Interviewer: The target is a Toprim domain-containing protein from a Candidatus Bathyarchaeota archaeon. How does the starting 70-residue minibinder sit on it?

Target: MSDSLQRKIDEIEQLLDNLILETQRGIPIIVEGPRDVLSLKKLQVRGDFFLAKTQGKSFLNVLKEIESSGKDEVILLLDFDKRGKDMTTYLKKNLENRRIRANIIFWKKLLGLIGRDVKDIEGLATYIQTLHKKLGKNVLCQIY

Starting binder: NPLSDEQARGIRRSFMHIIAKYGLENLSLATLQEMARQLEDYEERATTEAGRARLDRVRKYIVLEISARQ

A model of the two together, with the target as the first chain:
């Protein structure tokens, strides 16, 4: 009986639905790098992305880029390891000091649901495919 | 015509696919209204609260977009 696996998948899909819908409202997402963006696009999460790790740039550059966008809210989806947690704390504090709401709800929920198994957003799409295979589902029916 | 949980998940995925592919802002008012009507009908047929909640969540975002245009 795969009731707990199905419930985990249901919670992940609900979270991804909400994320997709928030990006449809124009709320941008901060990720670490381009491979994270590719992973989210495979999961149908499309919209504006900011990259926290850019070669040769400080976090101040990302903060200025976000301020210049005119957005008053951003979603943080960084790595789930120690460095990613520290980066999330740093960016949340600095964004809120600049009166930009730093939404970490998706990050916290993903960390709790899958943080033991997945260390970054880059691996998220593949991980979800693996869960669906464990349920015996067809890959073509796994839009998430 | 009751809906199982699996059917409700499939219906949710189909509507979310449309929204993600085209964008709510790019769907006509008539299309949004029909999508909302269809979701309301599916919600009435859902056999579990979880199934209804999945569909209701999507419908609420569609209704918000409709309201924003009026």
């Amino acid at each position: 009986m795969s009731d707990s696996l199905q419930r985990k998948i249901d919670e992940i899909e609900q979270l991804l639905d909400n994320l997709i819908l928030e990006t449809q409202r124009g709320i941008p997402i901060i990720v670490e790098g381009p491979r994270d963006v590719l992973s989210l696009k495979k999961l149908q999460v499309r919209g504006d992305f900011f990259l926290a790790k850019t070669q040769g740039k400080s976090f101040l550059n990302v903060l200025k880029e976000i301020e210049s966008s005119g957005k008053d809210e951003v979603i943080l989806l960084l790595d789930f390891d120690k460095r990613g947690k520290d980066m999330t704390t740093y960016l949340k504090k600095n964004l809120e000091n600049r009166r930009i709401r730093a939404n970490i709800i998706f990050w916290k929920k993903l960390l709790g649901l899958i943080g033991r198994d997945v260390k970054d957003i880059e691996g998220l799409a593949t991980y979800i495919q693996t869960l669906h295979k464990k349920l015996g589902k067809n890959v073509l029916c796994q839009i998430y | 015509n009751p809906l199982s949980d699996e059917q409700a998940r499939g219906i949710r995925r189909s509507f979310m696919h449309i929204i993600a592919k085209y964008g709510l802002e790019n769907l006509s008012l008539a299309t949004l209204q029909e999508m909302a009507r269809q979701l309301e009908d599916y919600e009435e047929r859902a056999t579990t609260e979880a199934g209804r909640a999945r569909l209701d969540r999507v419908r609420k975002y569609i209704v918000l977009e409709i309201s924003a245009r009026q």

Designer: Every structure and binding effect here is inferred by computation, not observed. The binder's first helix lays M16 and I19 against a patch formed by target D17, I20, L21 and Q24, while its arginines pair with target D10, E13 and D17. The third helix adds R54, R57 and Y61.

Interviewer: Binder R9 forms a salt bridge with target D10, and R57 rests on target Q14. Would R9Q with R57H strengthen the grip?

Designer: No, predicted binding stays roughly level, so the parent, our best design so far, stays. H57 hydrogen-bonds to target N18, perhaps offsetting the loss of both salt bridges to D10.

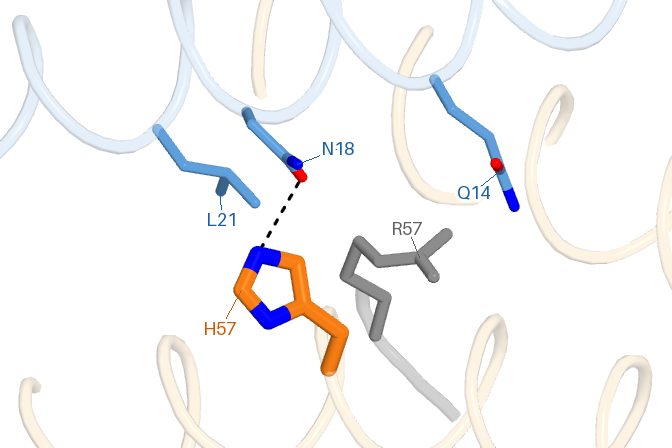
R57H near target Q14, N18 and L21, with the old side chain gray, the new one orange and the target blue. The close-ups each come from a single predicted structure, whose polar contacts are dashed; the description keeps to bonds found in a majority of the models.

Interviewer: Binder H17 leans on target I143. Would H17G compromise the hold?

Designer: Unlikely; the predicted hold tightens, and this variant becomes the parent. G17 only grazes target Q44, but the pose shifts. Binder R9 leaves target D10 for H132, while R54 and R57 pair with target E13 and D17. Removing bulk may let the helix settle differently.

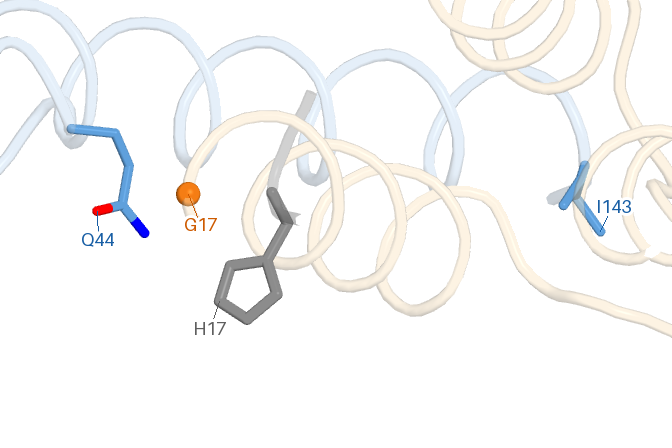
H17G with target Q44 and I143.

Interviewer: With binder R9 now against target H132, is R9H likely to strengthen binding?

Designer: No, it probably weakens it, and no reliable pose emerges. Glutamine was tolerated in the earlier pose, but this one may need arginine's reach.

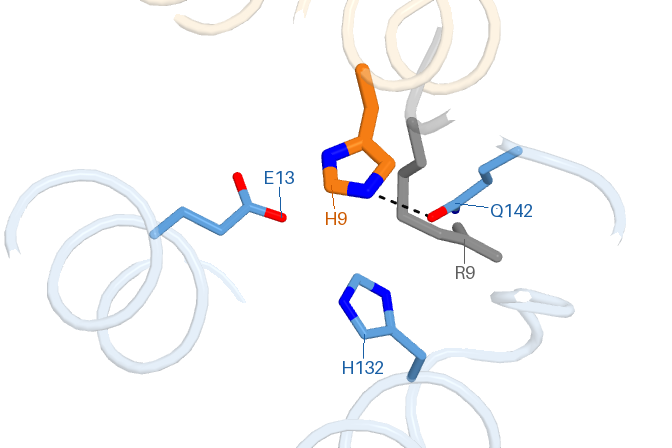
R9H with target E13, H132 and Q142.

Interviewer: Binder R13 touches target Q44, also through a backbone hydrogen bond, and Y61 lies on target D17 and L21. With R13F and Y61F, is the binder stronger or weaker?

Designer: Stronger, by prediction, and both edits carry forward. F13 nestles against target L43 and Q44, while F61 keeps the tyrosine's contacts. Added nonpolar contact could explain it, though neither edit can take sole credit.

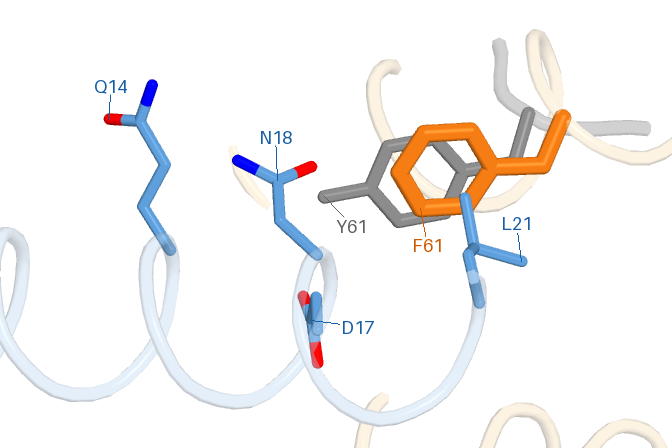
Y61F with target Q14, D17, N18 and L21.

Interviewer: Binder G10 has no steady contact, while R12 touches target E13 and pairs with D17. Would G10E with R12E improve the grip?

Designer: No, the predicted grip is far weaker, with no dependable pose. Glutamate at 12 would face two acids, so repulsion is plausible, but G10E may contribute.

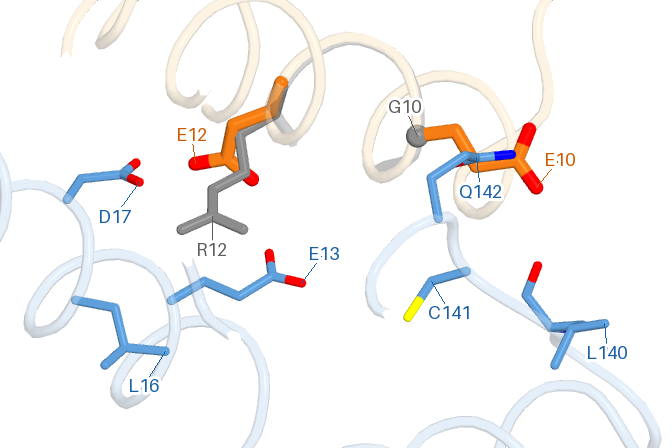
R12E and G10E, overlaid on the parent's pose, near target E13, L16 and D17.

Interviewer: Binder R57 rests on target Q14 and pairs with D17. Would R57L compromise the hold?

Designer: Yes, probably severely, leaving the pose uncertain. Leucine cannot replace the salt bridge. Histidine passed here earlier, but it is polar, and that bridge had yet to form.

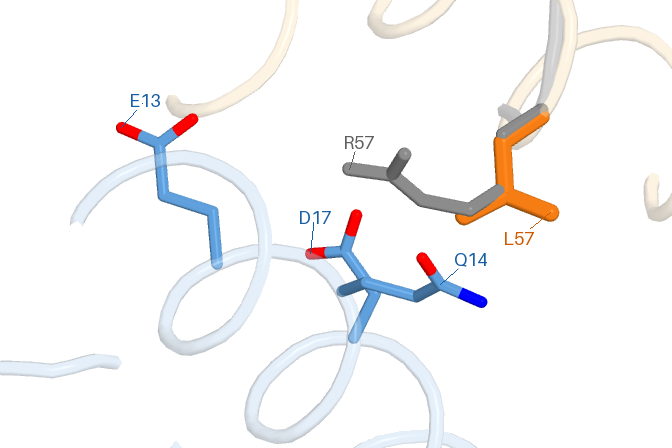
R57L, overlaid on the parent's pose, with target E13, Q14 and D17.

Interviewer: Binder M16 sits against target D17 and I20. Is M16F likely to strengthen binding?

Designer: No, it probably weakens it greatly. The pose shifts, F16 lands on target E13 and H132, and binder F13 and F61 each lose a contact. The rigid ring seems not to fit where flexible methionine does.

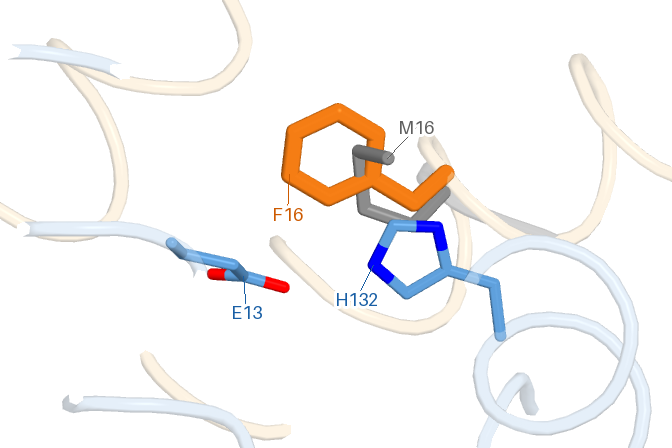
M16F, with the old binder overlaid on the new pose, near target E13 and H132.

Interviewer: Binder F13 covers target L43 and Q44. Would you call F13E stronger or weaker?

Designer: Much weaker, as modelled. The glutamate only brushes Q44. Binder R57 gains a salt bridge to target E13, but that apparently cannot make up for the lost ring.

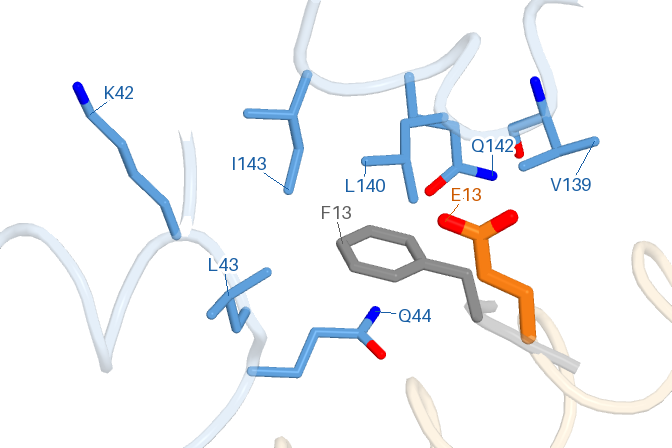
F13E near target K42, L43 and Q44.

Interviewer: Binder D5 just grazes target Q6. Would D5T strengthen the grip?

Designer: No, predicted binding falls sharply, and no convincing pose remains. So faint a contact doesn't explain that.

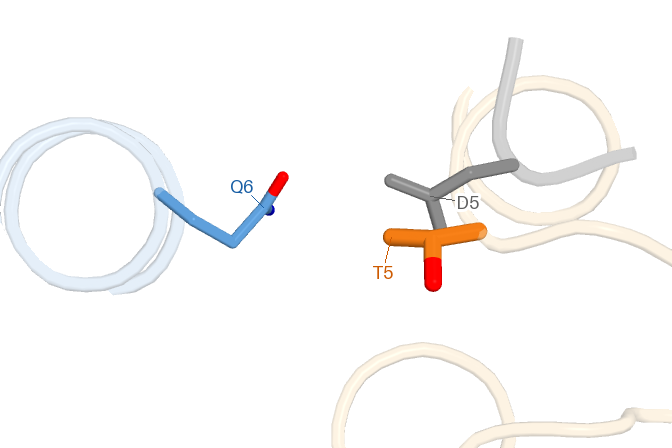
D5T with target Q6.

Interviewer: Binder E6 has no steady partner, and R12 still pairs with target D17. Would E6P with R12S compromise the hold?

Designer: Yes, a large loss is predicted, with no settled pose. Serine is probably too short to reach D17, and proline can disturb a helix. Either could be responsible.

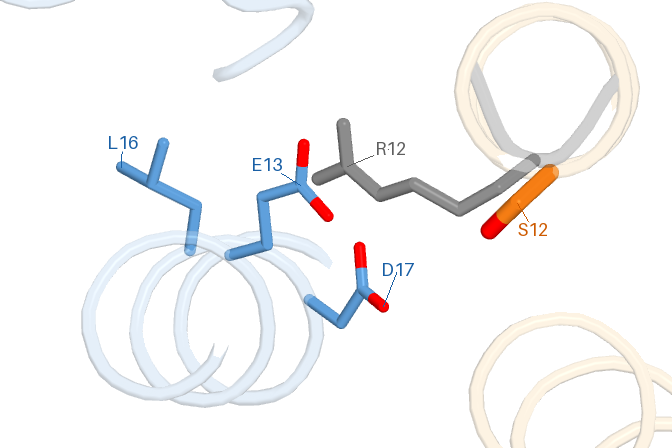
R12S, overlaid on the parent's pose, with target E13, L16 and D17.

Interviewer: Back at binder F13, on target L43 and Q44, is F13Q likely to help binding?

Designer: No, it probably hurts badly. Q13 makes a backbone hydrogen bond with target Q44, and binder G23 gains one with target Q24, but the packing on L43 goes. Since neutral glutamine also loses, glutamate's charge is unlikely to be the whole problem.

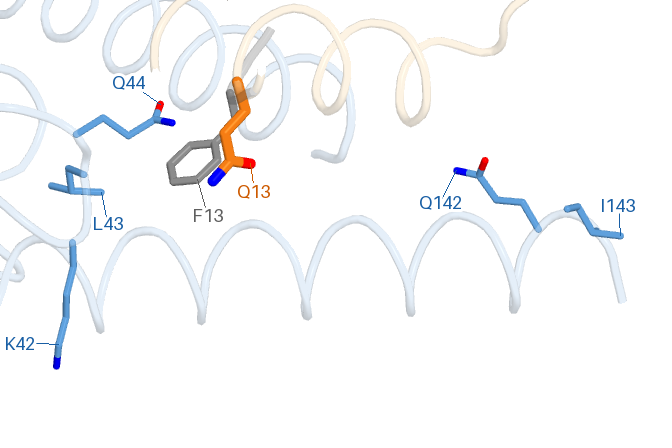
F13Q near target K42, L43 and Q44.

Interviewer: Binder K21 makes only glancing contact with target R46. Is K21A stronger or weaker?

Designer: Far weaker in the prediction, with no trustworthy pose. The contacts offer little explanation.

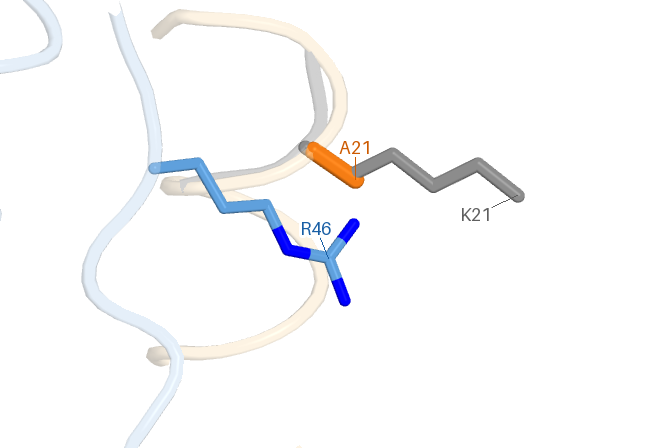
K21A, overlaid on the parent's pose, with target R46.

Interviewer: Binder A20 sits against target Q44. Would A20S strengthen the grip?

Designer: Yes, predicted binding strengthens greatly, giving a new parent. S20 touches target I20 and hydrogen-bonds to R46 and the backbone of Q44. Binder G17 also gains a backbone hydrogen bond to R46. The hydroxyl seems to fasten this target loop while adding little bulk.

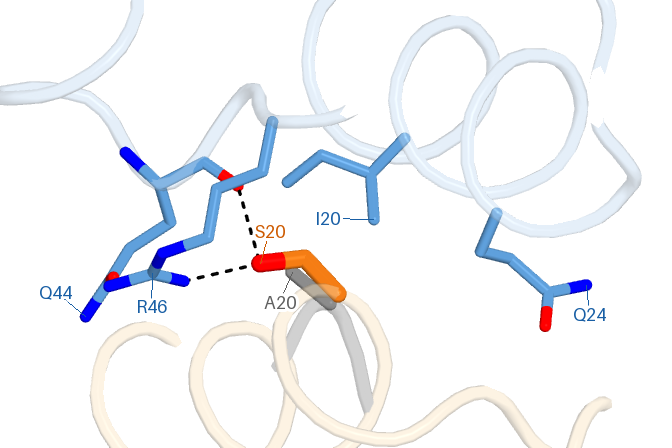
A20S with target I20, Q24, Q44 and R46.

Interviewer: Binder L64, on the third helix, has no steady target contact. Would L64K compromise the hold?

Designer: Unlikely; the computed hold tightens, and the edit is kept. K64 has no steady contact either, so the interface doesn't explain the gain.

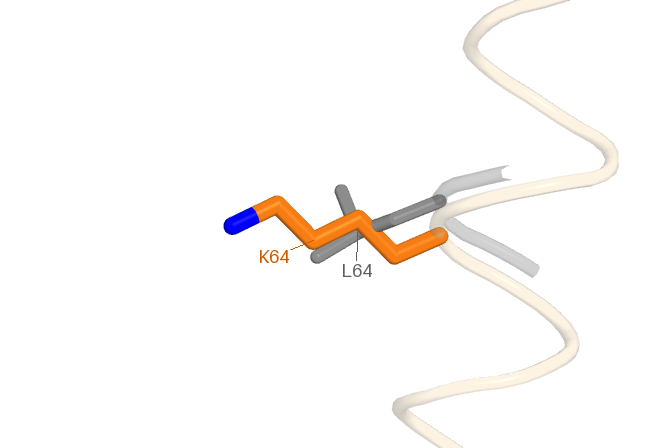
L64K, with no target residue close enough to draw.

Interviewer: Binder R12 still touches target E13 and pairs with D17. Is R12H likely to strengthen binding?

Designer: No, it is probably neutral, so arginine stays. H12 hydrogen-bonds to D17, while binder L24 loses its packing on target Q24. A hydrogen bond can apparently stand in for this salt bridge.

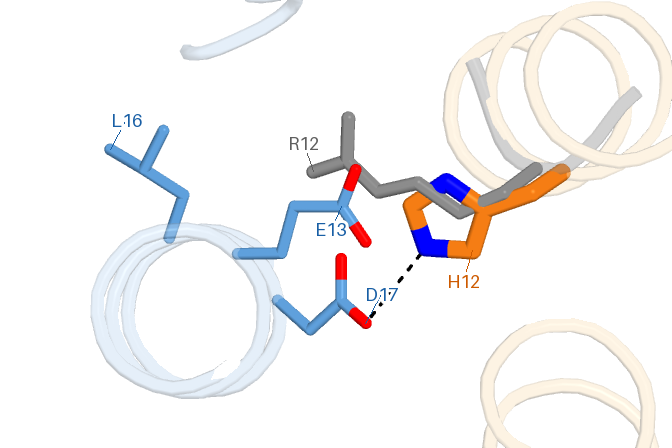
R12H with target E13, L16 and D17.

Interviewer: Binder F13 lies on target L43 and Q44, with a backbone hydrogen bond to Q44. Is F13L stronger or weaker?

Designer: Weaker, by prediction. L13 keeps only the packing on Q44. Being nonpolar seems insufficient without the ring's breadth to cover L43.

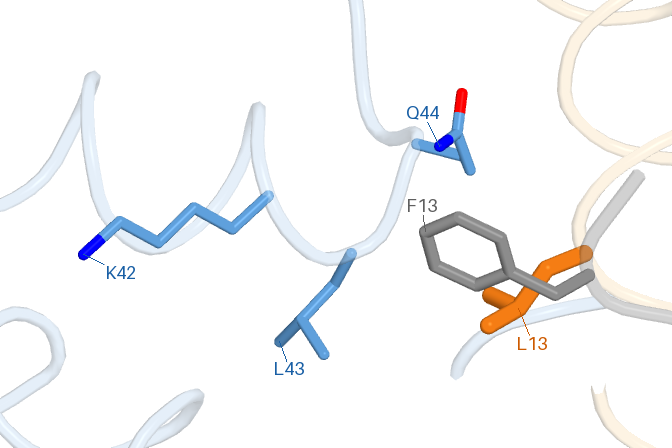
F13L near target K42, L43 and Q44.

Interviewer: Binder M16 still rests on target D17 and I20. Would M16S improve the grip?

Designer: No, the predicted grip is much weaker, and the pose is unresolved. Serine likely leaves a gap, whereas phenylalanine seems too bulky.

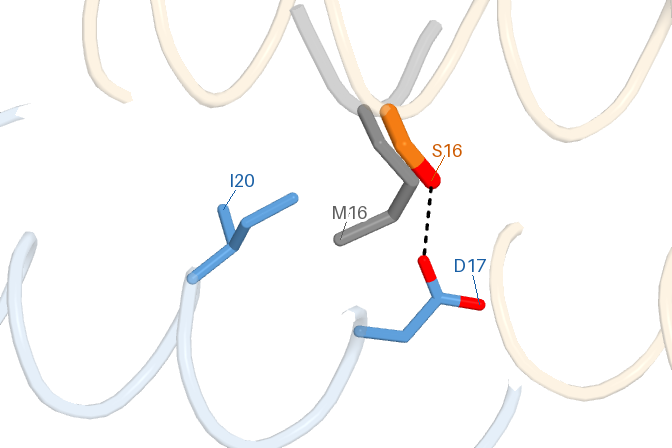
M16S with target D17 and I20.

Interviewer: Which design comes out best?

Designer: The one carrying R13F, H17G, A20S, Y61F and L64K. It is predicted to bind far better than the start, with a confidently modelled interface.

Final binder: NPLSDEQARGIRFSFMGIISKYGLENLSLATLQEMARQLEDYEERATTEAGRARLDRVRKFIVKEISARQ

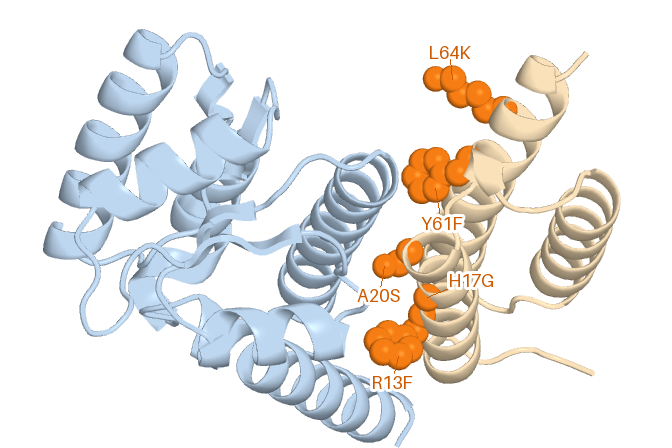
The final complex, target pale blue and binder pale orange, with side chains that differ from the start as orange spheres.

Interviewer: What does this target want from a binder?

Designer: The predictions favor a first helix with phenylalanine at 13 over target L43 and Q44, methionine at 16 against target D17 and I20, glycine at 17, and serine at 20 bonding to the Q44 to R46 loop. Binder I19 and L24 meet target Q24, and F61 covers target D17 and L21.

They also favor arginines at binder 54 and 57 facing the acidic E13 and D17, arginine or histidine at 12 for D17, and arginine at 9 against target H132. They argue against smaller or polar replacements for F13, a ring or a stub at 16, and leucine at 57. Binder D5, K21 and K64 are worth keeping too, although their contacts don't show why.